# Fitting a Three-Helix Minibinder to a Greasy, Charge-Rimmed Surface on SKP1-like Protein 1B

The target is SKP1-like protein 1B from *Cryptomeria japonica*, a plant relative of the SKP1 adaptors that link F-box proteins to ubiquitin ligases. The site poses a mixed chemical problem: oily and aromatic side chains cover much of it, while acids, bases and exposed loop backbone lie among them. A binder must bury grease without stranding polar groups, and place its charges opposite the right partners.

The complexes here are predicted, and each mutant is judged on its modelled interface, not by experiment. Whether any of these designs really binds is unknown.

Target sequence: MAEERNVILLSSDNEQFHVEFEEALQMKYVKNVIKLQGDDKKFIKDSDSDRVLTVTNVSSSIFKKVIEYIRYHLEANKSNKPKEEVKNWDTQFVNVNEQILVNLLMAADFLDVSNLLDLLCQTVADKIKDLSPEQIRERFNIKNDFTPEEEDQIRREIQWAFD

Starting binder, the first template: MFFKYLIVFKEFLDFLEEKFEEVEEDDDDDDIEEFLKKVRKAIKKLKEKFGSKFEIQLRVFDVAYPGNKEANKILEIIKEE

Predicted complex (target, then binder):
């Protein structure tokens, strides 16, 4: 039990994050990588080093927020915080600009942090549920759209099923 | 490119919802079954285009339409696939 080492996560911009083993297991992507390596030999290459895992899809700024979420919820669970207090904390946690929100959502999906992903999907859904596609494009300042040709191709293939 | 898929998925759901309303005004059960066959075919095409990005769009829109009867029926069909 006390023999488990911290896990070092390396962000896409090469910043190191030291997380406790329990925290690492909240990210199922990390849990699965540890499980697939299956033994302690793969993590003892460097003397005195903890386990190191490179995460190529998550920037350091987003990683900080994911880890913040995990740490709060682990502590909240251990101390039996009231559900309303936790809900208020979550509401403030997702009170960020839309680009950060989407980057968090993609990171939670990649790292497979299910409760965070659910929170983020609900937040995005609340922002878009009454918007037309054009309003969504304007709200989120979308710049890397499909080309008009790509959109037309997708639309034609969908409509083909109804012809 | 999360938003690209989001917009196309929204257009897809809006299109299917409109078509479903048209079919429901006709009391013919055969028309409904034919519509559902077309929906499943369209879903297969969309999954091919979106690949792994399909599931996250489904999660977002599953919570976006809590009271829309037609959209929820379509989303249930998508979940079955």
């Amino acid at each position: 039990m006390a023999e488990e080492r911290n896990v070092i996560l390396l962000s896409s911009d090469n910043e190191q994050f030291h997380v406790e083993f329990e925290e690492a297991l909240q990210m199922k992507y990390v849990k699965n990588v540890i499980k697939l390596q299956g033994d302690d030999k793969k993590f003892i290459k460097d003397s005195d080093s903890d386990r190191v895992l490179t995460v190529t899809n998550v920037s350091s700024s987003i990683f900080k927020k994911v880890i913040e979420y995990i740490r709060y919820h682990l502590e909240a669970n251990k101390s039996n915080k009231p559900k309303e207090e936790v809900k208020n904390w979550d509401t403030q946690f997702v009170n960020v600009n839309e680009q950060i929100l989407v980057n968090l959502l993609m990171a939670a999906d990649f790292l497979d942090v299910s409760n965070l992903l659910d929170l983020l999907c609900q937040t995005v859904a609340d922002k878009i549920k009454d918007l037309s596609p054009e309003q969504i494009r304007e709200r989120f300042n979308i710049k890397n759209d499909f080309t008009p040709e790509e959109e037309d191709q997708i639309r034609r293939e969908i409509q083909w099923a109804f012809d | 490119m999360f938003f690209k898929y989001l917009i196309v998925f929204k257009e897809f759901l809006d299109f299917l919802e409109e078509k479903f309303e048209e079919v429901e005004e006709d009391d013919d059960d055969d028309d409904i079954e034919e519509f559902l066959k077309k929906v499943r075919k369209a879903i297969k095409k969309l999954k091919e285009k979106f690949g792994s990005k399909f599931e996250i769009q489904l999660r977002v829109f599953d919570v976006a339409y809590p009271g829309n009867k037609e959209a929820n029926k379509i989303l249930e069909i998508i979940k079955e696939e």

Helix 1 of the binder lays Phe2 and Phe3 near target Val102, and Phe15 and Leu16 near target Phe162. Helix 2 also faces Phe162, and helix 3 runs past target Cys121 and Ala125. Each mutant below is compared with the current template.

## 1. V60T

Val60, on binder helix 3, packs against target Cys121 and Ala125. The substitution keeps a similar size but swaps a methyl for a hydroxyl.

V60T binding outlook: likely negative, so the template stands. The model does not place Thr60 with confidence. A plausible reason is that a polar hydroxyl suits this oily patch poorly.

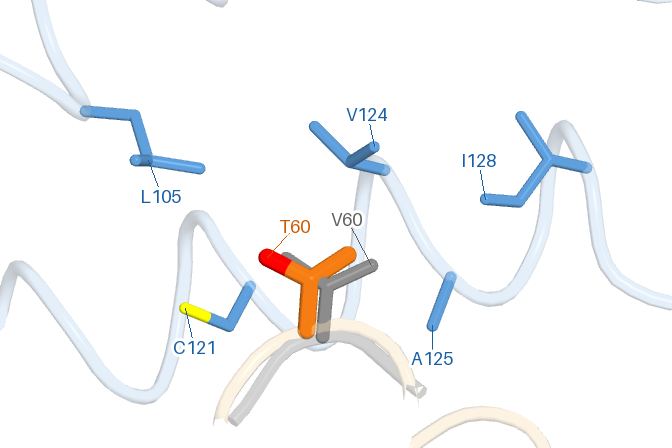
V60T on binder helix 3, near target Cys121, Val124 and Ala125, with the old side chain gray, the new one orange and the target blue. Only one of the repeated predictions is pictured each time, with dashes for its possible hydrogen bonds; the text counts only contacts that most of the models share.

## 2. M1F and L46Y

Met1, at the binder's start, packs on target Asn144. Leu46, on helix 2, only grazes target Ile154 and Ile158. Both become aromatic.

Judged against the template, this double mutant's hold on the target is predicted to be looser, and the template is kept. Neither new side chain settles into a reliable position, so the contacts do not explain the loss or assign it to one substitution.

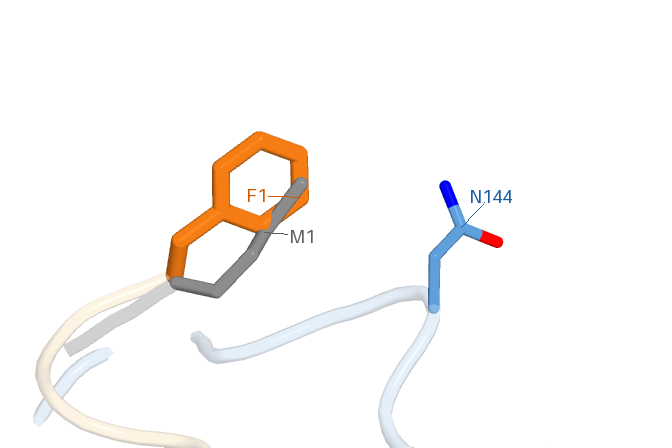
M1F at the start of the binder, beside target Asn144.

## 3. V8Y

Val8, on helix 1, packs on target Phe146. Tyrosine brings a much larger side chain with a polar tip.

Under V8Y, binding to the target is predicted to be worse, and the template does not change. Tyr8 has no dependable modelled position. Its extra bulk may be hard to accommodate here.

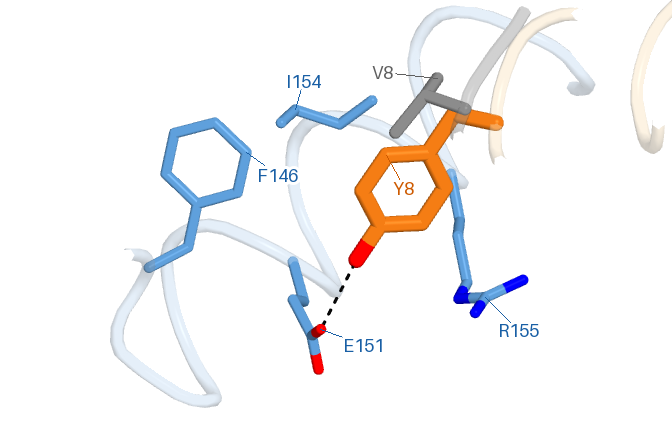
V8Y on helix 1, with target Phe146, Glu151, Ile154 and Arg155.

## 4. F3I

Phe3, on helix 1, packs on target Val102, Phe140 and Ile142. Isoleucine is still greasy but lacks the ring.

Against the target, the F3I mutant is expected to perform on par with the template, which is retained. Ile3 reaches the same three residues, while neighboring Ile7 trades target Ile142 for Ile136. One hydrophobic side chain probably stands in adequately for the other.

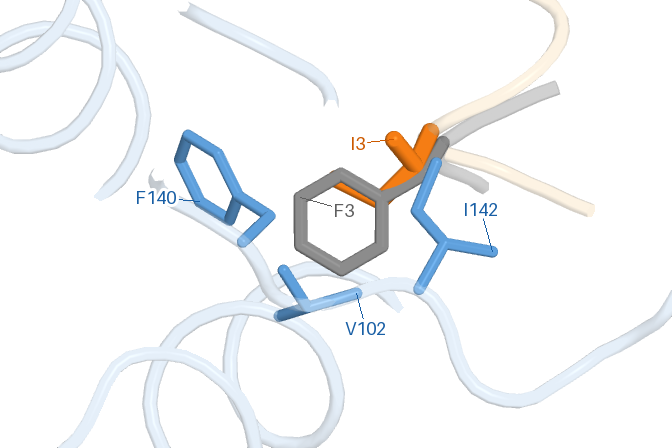
F3I on helix 1, facing target Val102, Phe140 and Ile142.

## 5. F2Y and F35Y

Phe2, on helix 1, packs on target Val102, Leu105 and Met106. Phe35, on helix 2, packs on target Phe162. Each gains a hydroxyl.

F2Y with F35Y, binding outlook: likely negative, leaving the template in place. Tyr2 hydrogen-bonds to target Asp109 but no longer shows its predecessor's oily contacts, whereas Tyr35 stays on Phe162. The new hydrogen bond may not repay the lost packing, though the pair cannot be separated.

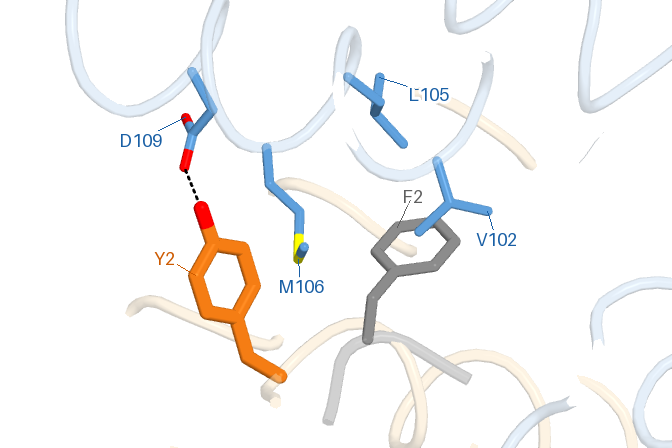
F2Y on helix 1, with target Val102, Leu105, Met106 and Asp109.

## 6. K41R

Lys41, on helix 2, packs on target Ala161. Arginine keeps the positive charge and offers more hydrogen-bonding groups.

Judged against the template, the K41R mutant's hold on the target is predicted to be neither firmer nor looser, so Lys41 stays. Arg41 packs on target Trp160 as well as Ala161 and hydrogen-bonds to the backbone of Ala161. The contacts do not explain why these additions bring no predicted gain.

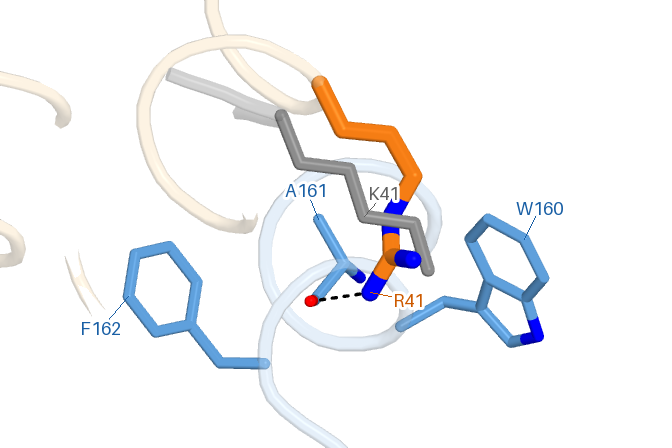
K41R on helix 2, near target Trp160, Ala161 and Phe162.

## 7. K38M and R59H

Lys38, on helix 2, packs on target Phe162. Arg59, on helix 3, packs on target Leu117 and Cys121 and forms a salt bridge with target Asp118. Methionine removes one charge; histidine is shorter and often neutral.

Under K38M and R59H, binding to the target is predicted to be worse, and neither is adopted. Neither new side chain is confidently placed. Weaker charge pairing with Asp118 is a possible cause, but K38M may contribute too.

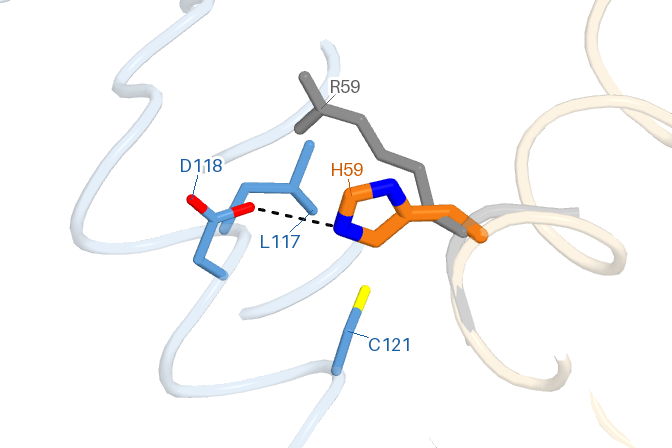
R59H on helix 3, with target Leu117, Asp118 and Cys121.

## 8. F2L and K38E

Phe2 again starts on target Val102, Leu105 and Met106, and Lys38 on target Phe162. Here leucine replaces the ring at position 2, and glutamate reverses the charge at position 38.

Against the target, this double mutant is expected to perform far worse than the template, which carries on unchanged. The model places neither Leu2 nor Glu38 reliably. Leucine's smaller surface may fill the oily site less well, but the charge reversal could matter as much.

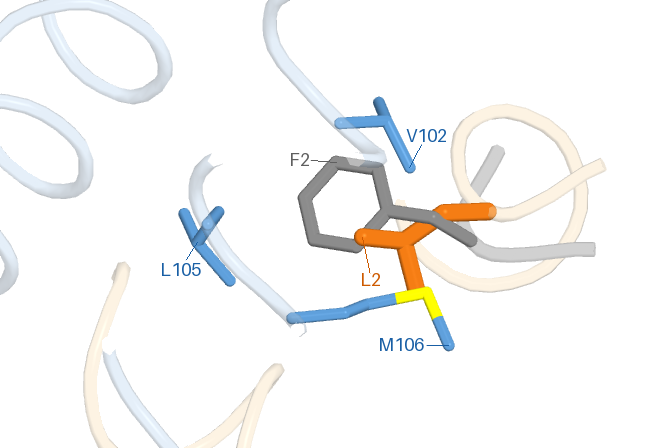
F2L on helix 1, beside target Val102, Leu105 and Met106.

## 9. K38R and V60I

Lys38 packs on target Phe162, and Val60 on target Cys121 and Ala125. Arginine preserves the charge at position 38; isoleucine adds one carbon at position 60.

K38R with V60I, binding outlook: likely positive, and both enter the template. Arg38 stays on Phe162 and hydrogen-bonds to its backbone. Ile60 keeps its predecessor's contacts and adds target Val124 and Ile128. Extra greasy surface at position 60 probably helps, although the two substitutions' shares are unknown.

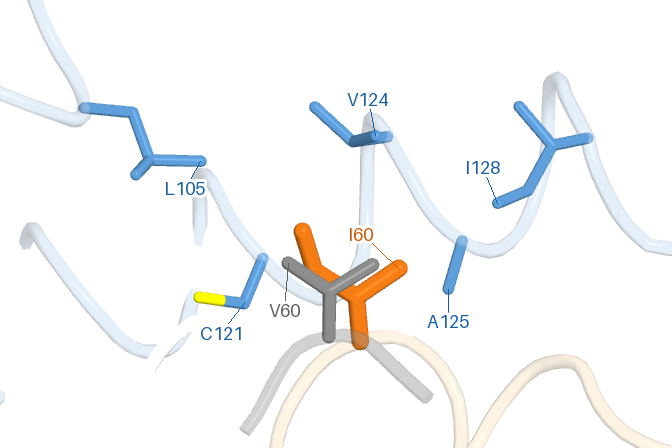
V60I on helix 3, among target Leu105, Cys121, Val124, Ala125 and Ile128.

## 10. F3L and A42V

Phe3 packs on target Val102, Phe140 and Ile142, while Ala42, on helix 2, touches target Phe162. Both replacements are hydrophobic.

Judged against the template, this double mutant's hold on the target is predicted to be looser, so neither is kept. Leu3 retains all three contacts, but Val42 packs on target Ile158 instead of Phe162. Elsewhere, binder Leu6, Leu46 and Ile56 each lose a contact. Valine's added bulk may disturb the helix 2 packing, but the pair does not prove it.

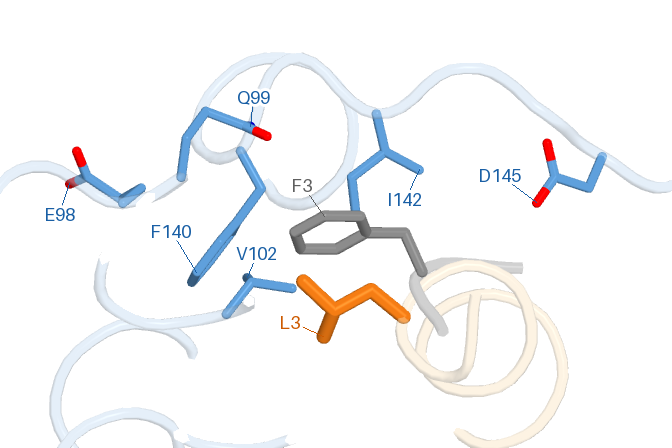
F3L on helix 1, with target Val102, Phe140 and Ile142 among the residues drawn.

## 11. F3W and K4Q

Phe3 has the same three partners, target Val102, Phe140 and Ile142. Lys4, next to it, packs on target Phe146. Tryptophan enlarges the aromatic surface, and glutamine removes a charge.

Under F3W and K4Q, binding to the target is predicted to be better, and both join the template. Trp3 keeps its predecessor's partners and adds target Ile136, while Gln4 remains on Phe146. The larger aromatic surface is a likely contributor, but K4Q is not tested alone.

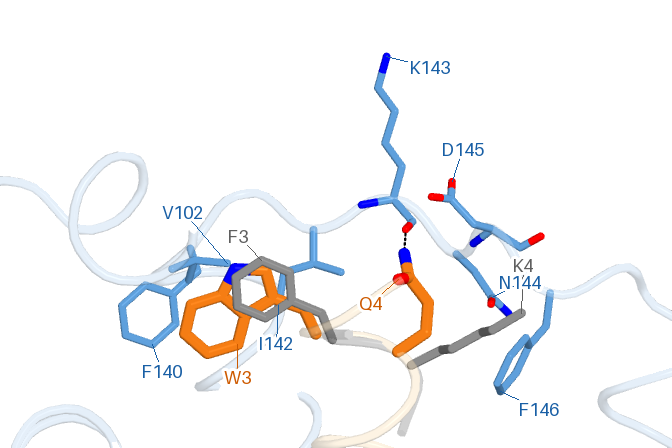
F3W and K4Q on helix 1, near target Val102, Phe140, Ile142 and Phe146.

## 12. M1Q and Q4R

Met1 now packs on target Asp145 and Phe146, and Gln4 on Phe146. These substitutions bring a polar side chain to position 1 and a positive charge to position 4.

Against the target, this double mutant is expected to perform on par with the template, which is retained. Gln1 keeps Asp145 but loses Phe146. Arg4 packs on both and forms a salt bridge with target Glu151, yet sits close to target Arg137. Attraction and repulsion may roughly cancel.

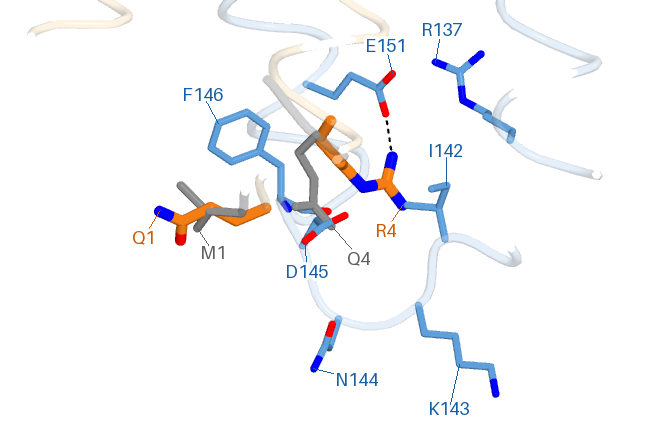
M1Q and Q4R, near target Arg137, Asp145, Phe146 and Glu151.

## 13. M1E and R59Y

Met1 packs on target Asp145 and Phe146. Arg59 packs on target Leu117 and Cys121 and pairs with target Asp118. The substitutions put an acid at position 1 and a neutral ring at position 59.

M1E with R59Y, binding outlook: likely negative, and the template holds. Glu1 packs on Asp145 and hydrogen-bonds to it through its own backbone, but loses Phe146. Tyr59 hydrogen-bonds to Asp118 and touches Cys121, without the salt bridge. Losing that charge pairing may be costly, though M1E could share the blame.

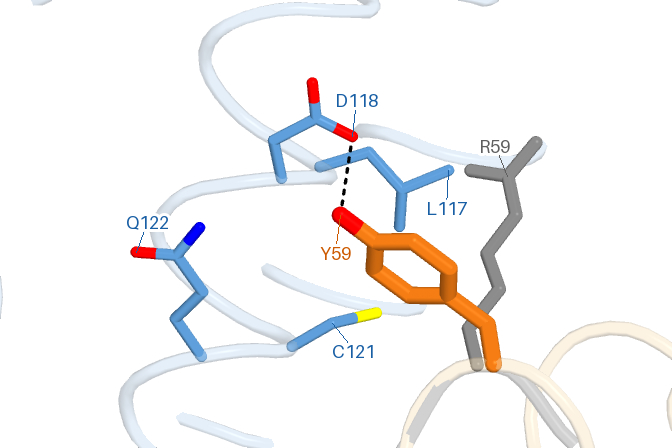
R59Y on helix 3, with target Leu117, Asp118, Cys121 and Gln122.

## 14. F61Y and A64F

Phe61, on helix 3, packs on target Ile128. Ala64, one turn on, packs on target Ala125 and Ile128. Tyrosine adds a hydroxyl; phenylalanine adds a whole ring.

Judged against the template, this double mutant's hold on the target is predicted to be much looser, and the template remains. Tyr61 stays on Ile128, but Phe64 gives up both old contacts and touches only target Lys129. A large ring probably fits poorly where alanine packs closely, though F61Y is not excluded as a cause.

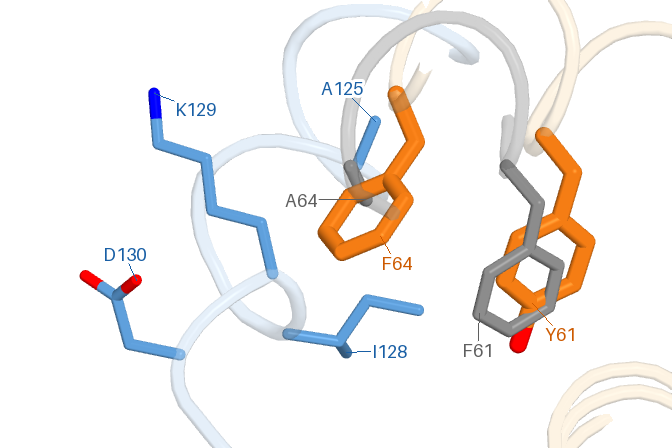
F61Y and A64F on helix 3, beside target Ala125, Ile128 and Lys129.

## 15. L16F

Leu16, on helix 1, packs on target Phe162. This single substitution replaces its branched chain with an aromatic ring.

Under L16F, binding to the target is predicted to be far better, and Phe16 enters the template. It packs on the same residue, Phe162, which binder Phe12 now also touches. Gln4 gains a hydrogen bond to target Asn144, while a few contacts from Lys10, Val63 and Ala64 disappear. More aromatic surface around Phe162 is the likeliest reason.

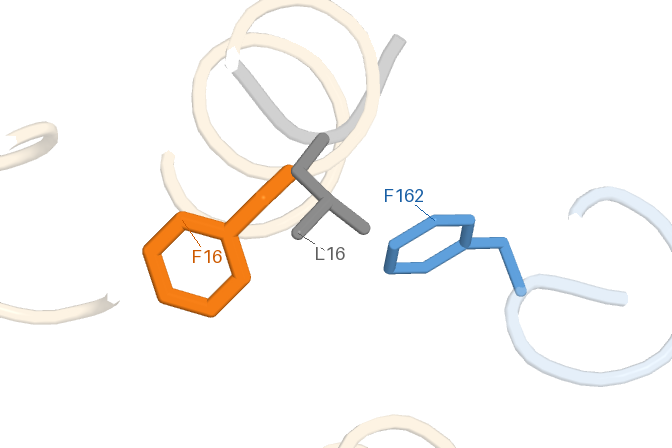
L16F on helix 1, facing target Phe162.

## 16. E55R and R59K

Glu55, on helix 3, has no steady target contact. Arg59 packs on target Leu117 and Cys121 and pairs with target Asp118. One substitution reverses a charge; the other preserves it.

Against the target, this double mutant is expected to perform on par with the template, so neither is adopted. Arg55 forms a salt bridge with target Asp109, and Lys59 retains every contact of Arg59. Keeping the positive charge at position 59 probably preserves its role, while the added salt bridge brings no evident gain.

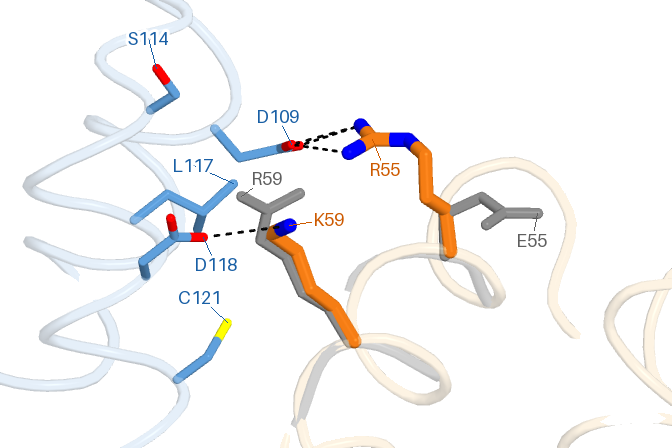
E55R and R59K on helix 3, near target Asp109, Leu117, Asp118 and Cys121.

## 17. F15Q and E55R

Phe15, on helix 1, packs on target Ile158 and Phe162. Glu55 still lacks a steady partner. Glutamine makes position 15 polar, and arginine returns at position 55.

F15Q with E55R, binding outlook: likely negative, and the template is unchanged. Gln15 keeps Phe162 but loses Ile158, while Arg55 again pairs with target Asp109. Polar glutamine probably serves this oily region less well than a ring, and the salt bridge does not make up for it.

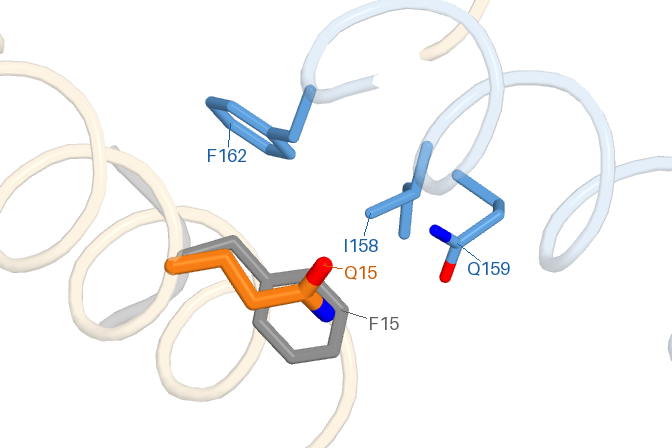
F15Q on helix 1, with target Ile158, Gln159 and Phe162.

## 18. F15Q and F35L

Phe15 packs on target Ile158 and Phe162, and Phe35, on helix 2, also packs on Phe162. This mutant removes both rings.

Judged against the template, its hold on the target is predicted to be looser, so both phenylalanines stay. Gln15 again loses Ile158 but keeps Phe162, which Leu35 also still touches. Reduced aromatic surface near Phe162 is a reasonable explanation, with the two shares unresolved.

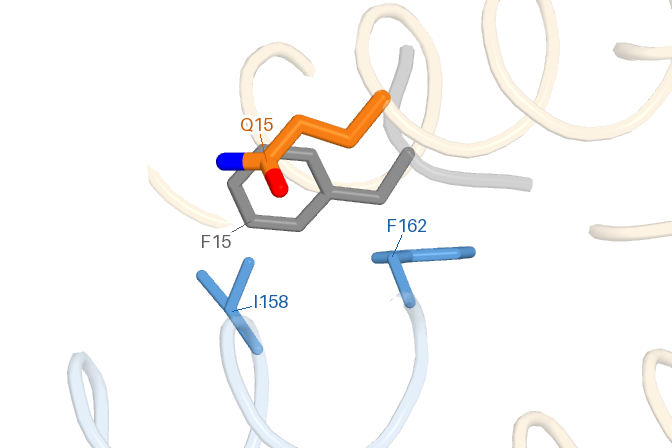
F15Q on helix 1, beside target Ile158 and Phe162.

## The final template

The best design is the template formed at mutant 15. It carries F3W, K4Q, L16F, K38R and V60I, and is predicted to bind far better than the starting design.

Final binder sequence: MFWQYLIVFKEFLDFFEEKFEEVEEDDDDDDIEEFLKRVRKAIKKLKEKFGSKFEIQLRIFDVAYPGNKEANKILEIIKEE

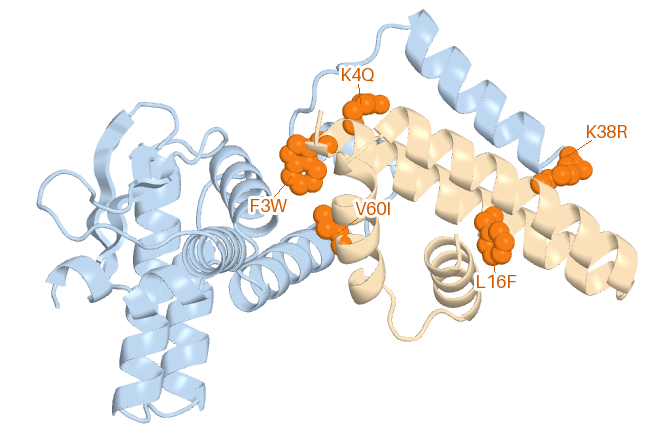
The whole final complex, with the target pale blue, the binder pale orange and the side chains that differ from the start shown as orange spheres.

## What this target wants from a binder

The predictions favor aromatic surface around target Phe162. Phe16 gives the clearest lesson because L16F is tested alone. Keeping Phe15 and Phe35 also looks wise, though their replacements are tested only in pairs.

At the other end of helix 1, position 2 seems to prefer phenylalanine to tyrosine or leucine, again on paired evidence. Position 3 needs a hydrophobic side chain: isoleucine matches phenylalanine, and tryptophan appears in a better pair. Position 8 favors compact valine over tyrosine.

On helix 3, position 60 favors a greasy side chain, with isoleucine promising and threonine unfavorable. Position 59 seems to want a positive charge opposite target Asp118: lysine appears in a neutral pair, histidine and tyrosine in worse ones. Position 64 is best left small, since phenylalanine appears in a much worse pair.

At position 38, arginine appears in the improved pair, while methionine and glutamate appear in losing ones, so a positive side chain is the safer choice. Extra polar contacts are no guarantee: those of Arg41 and Arg55 bring no clear predicted benefit. The advice is to protect the oily and aromatic core first, keep well-paired charges, and avoid trading buried grease for a lone hydrogen bond or salt bridge.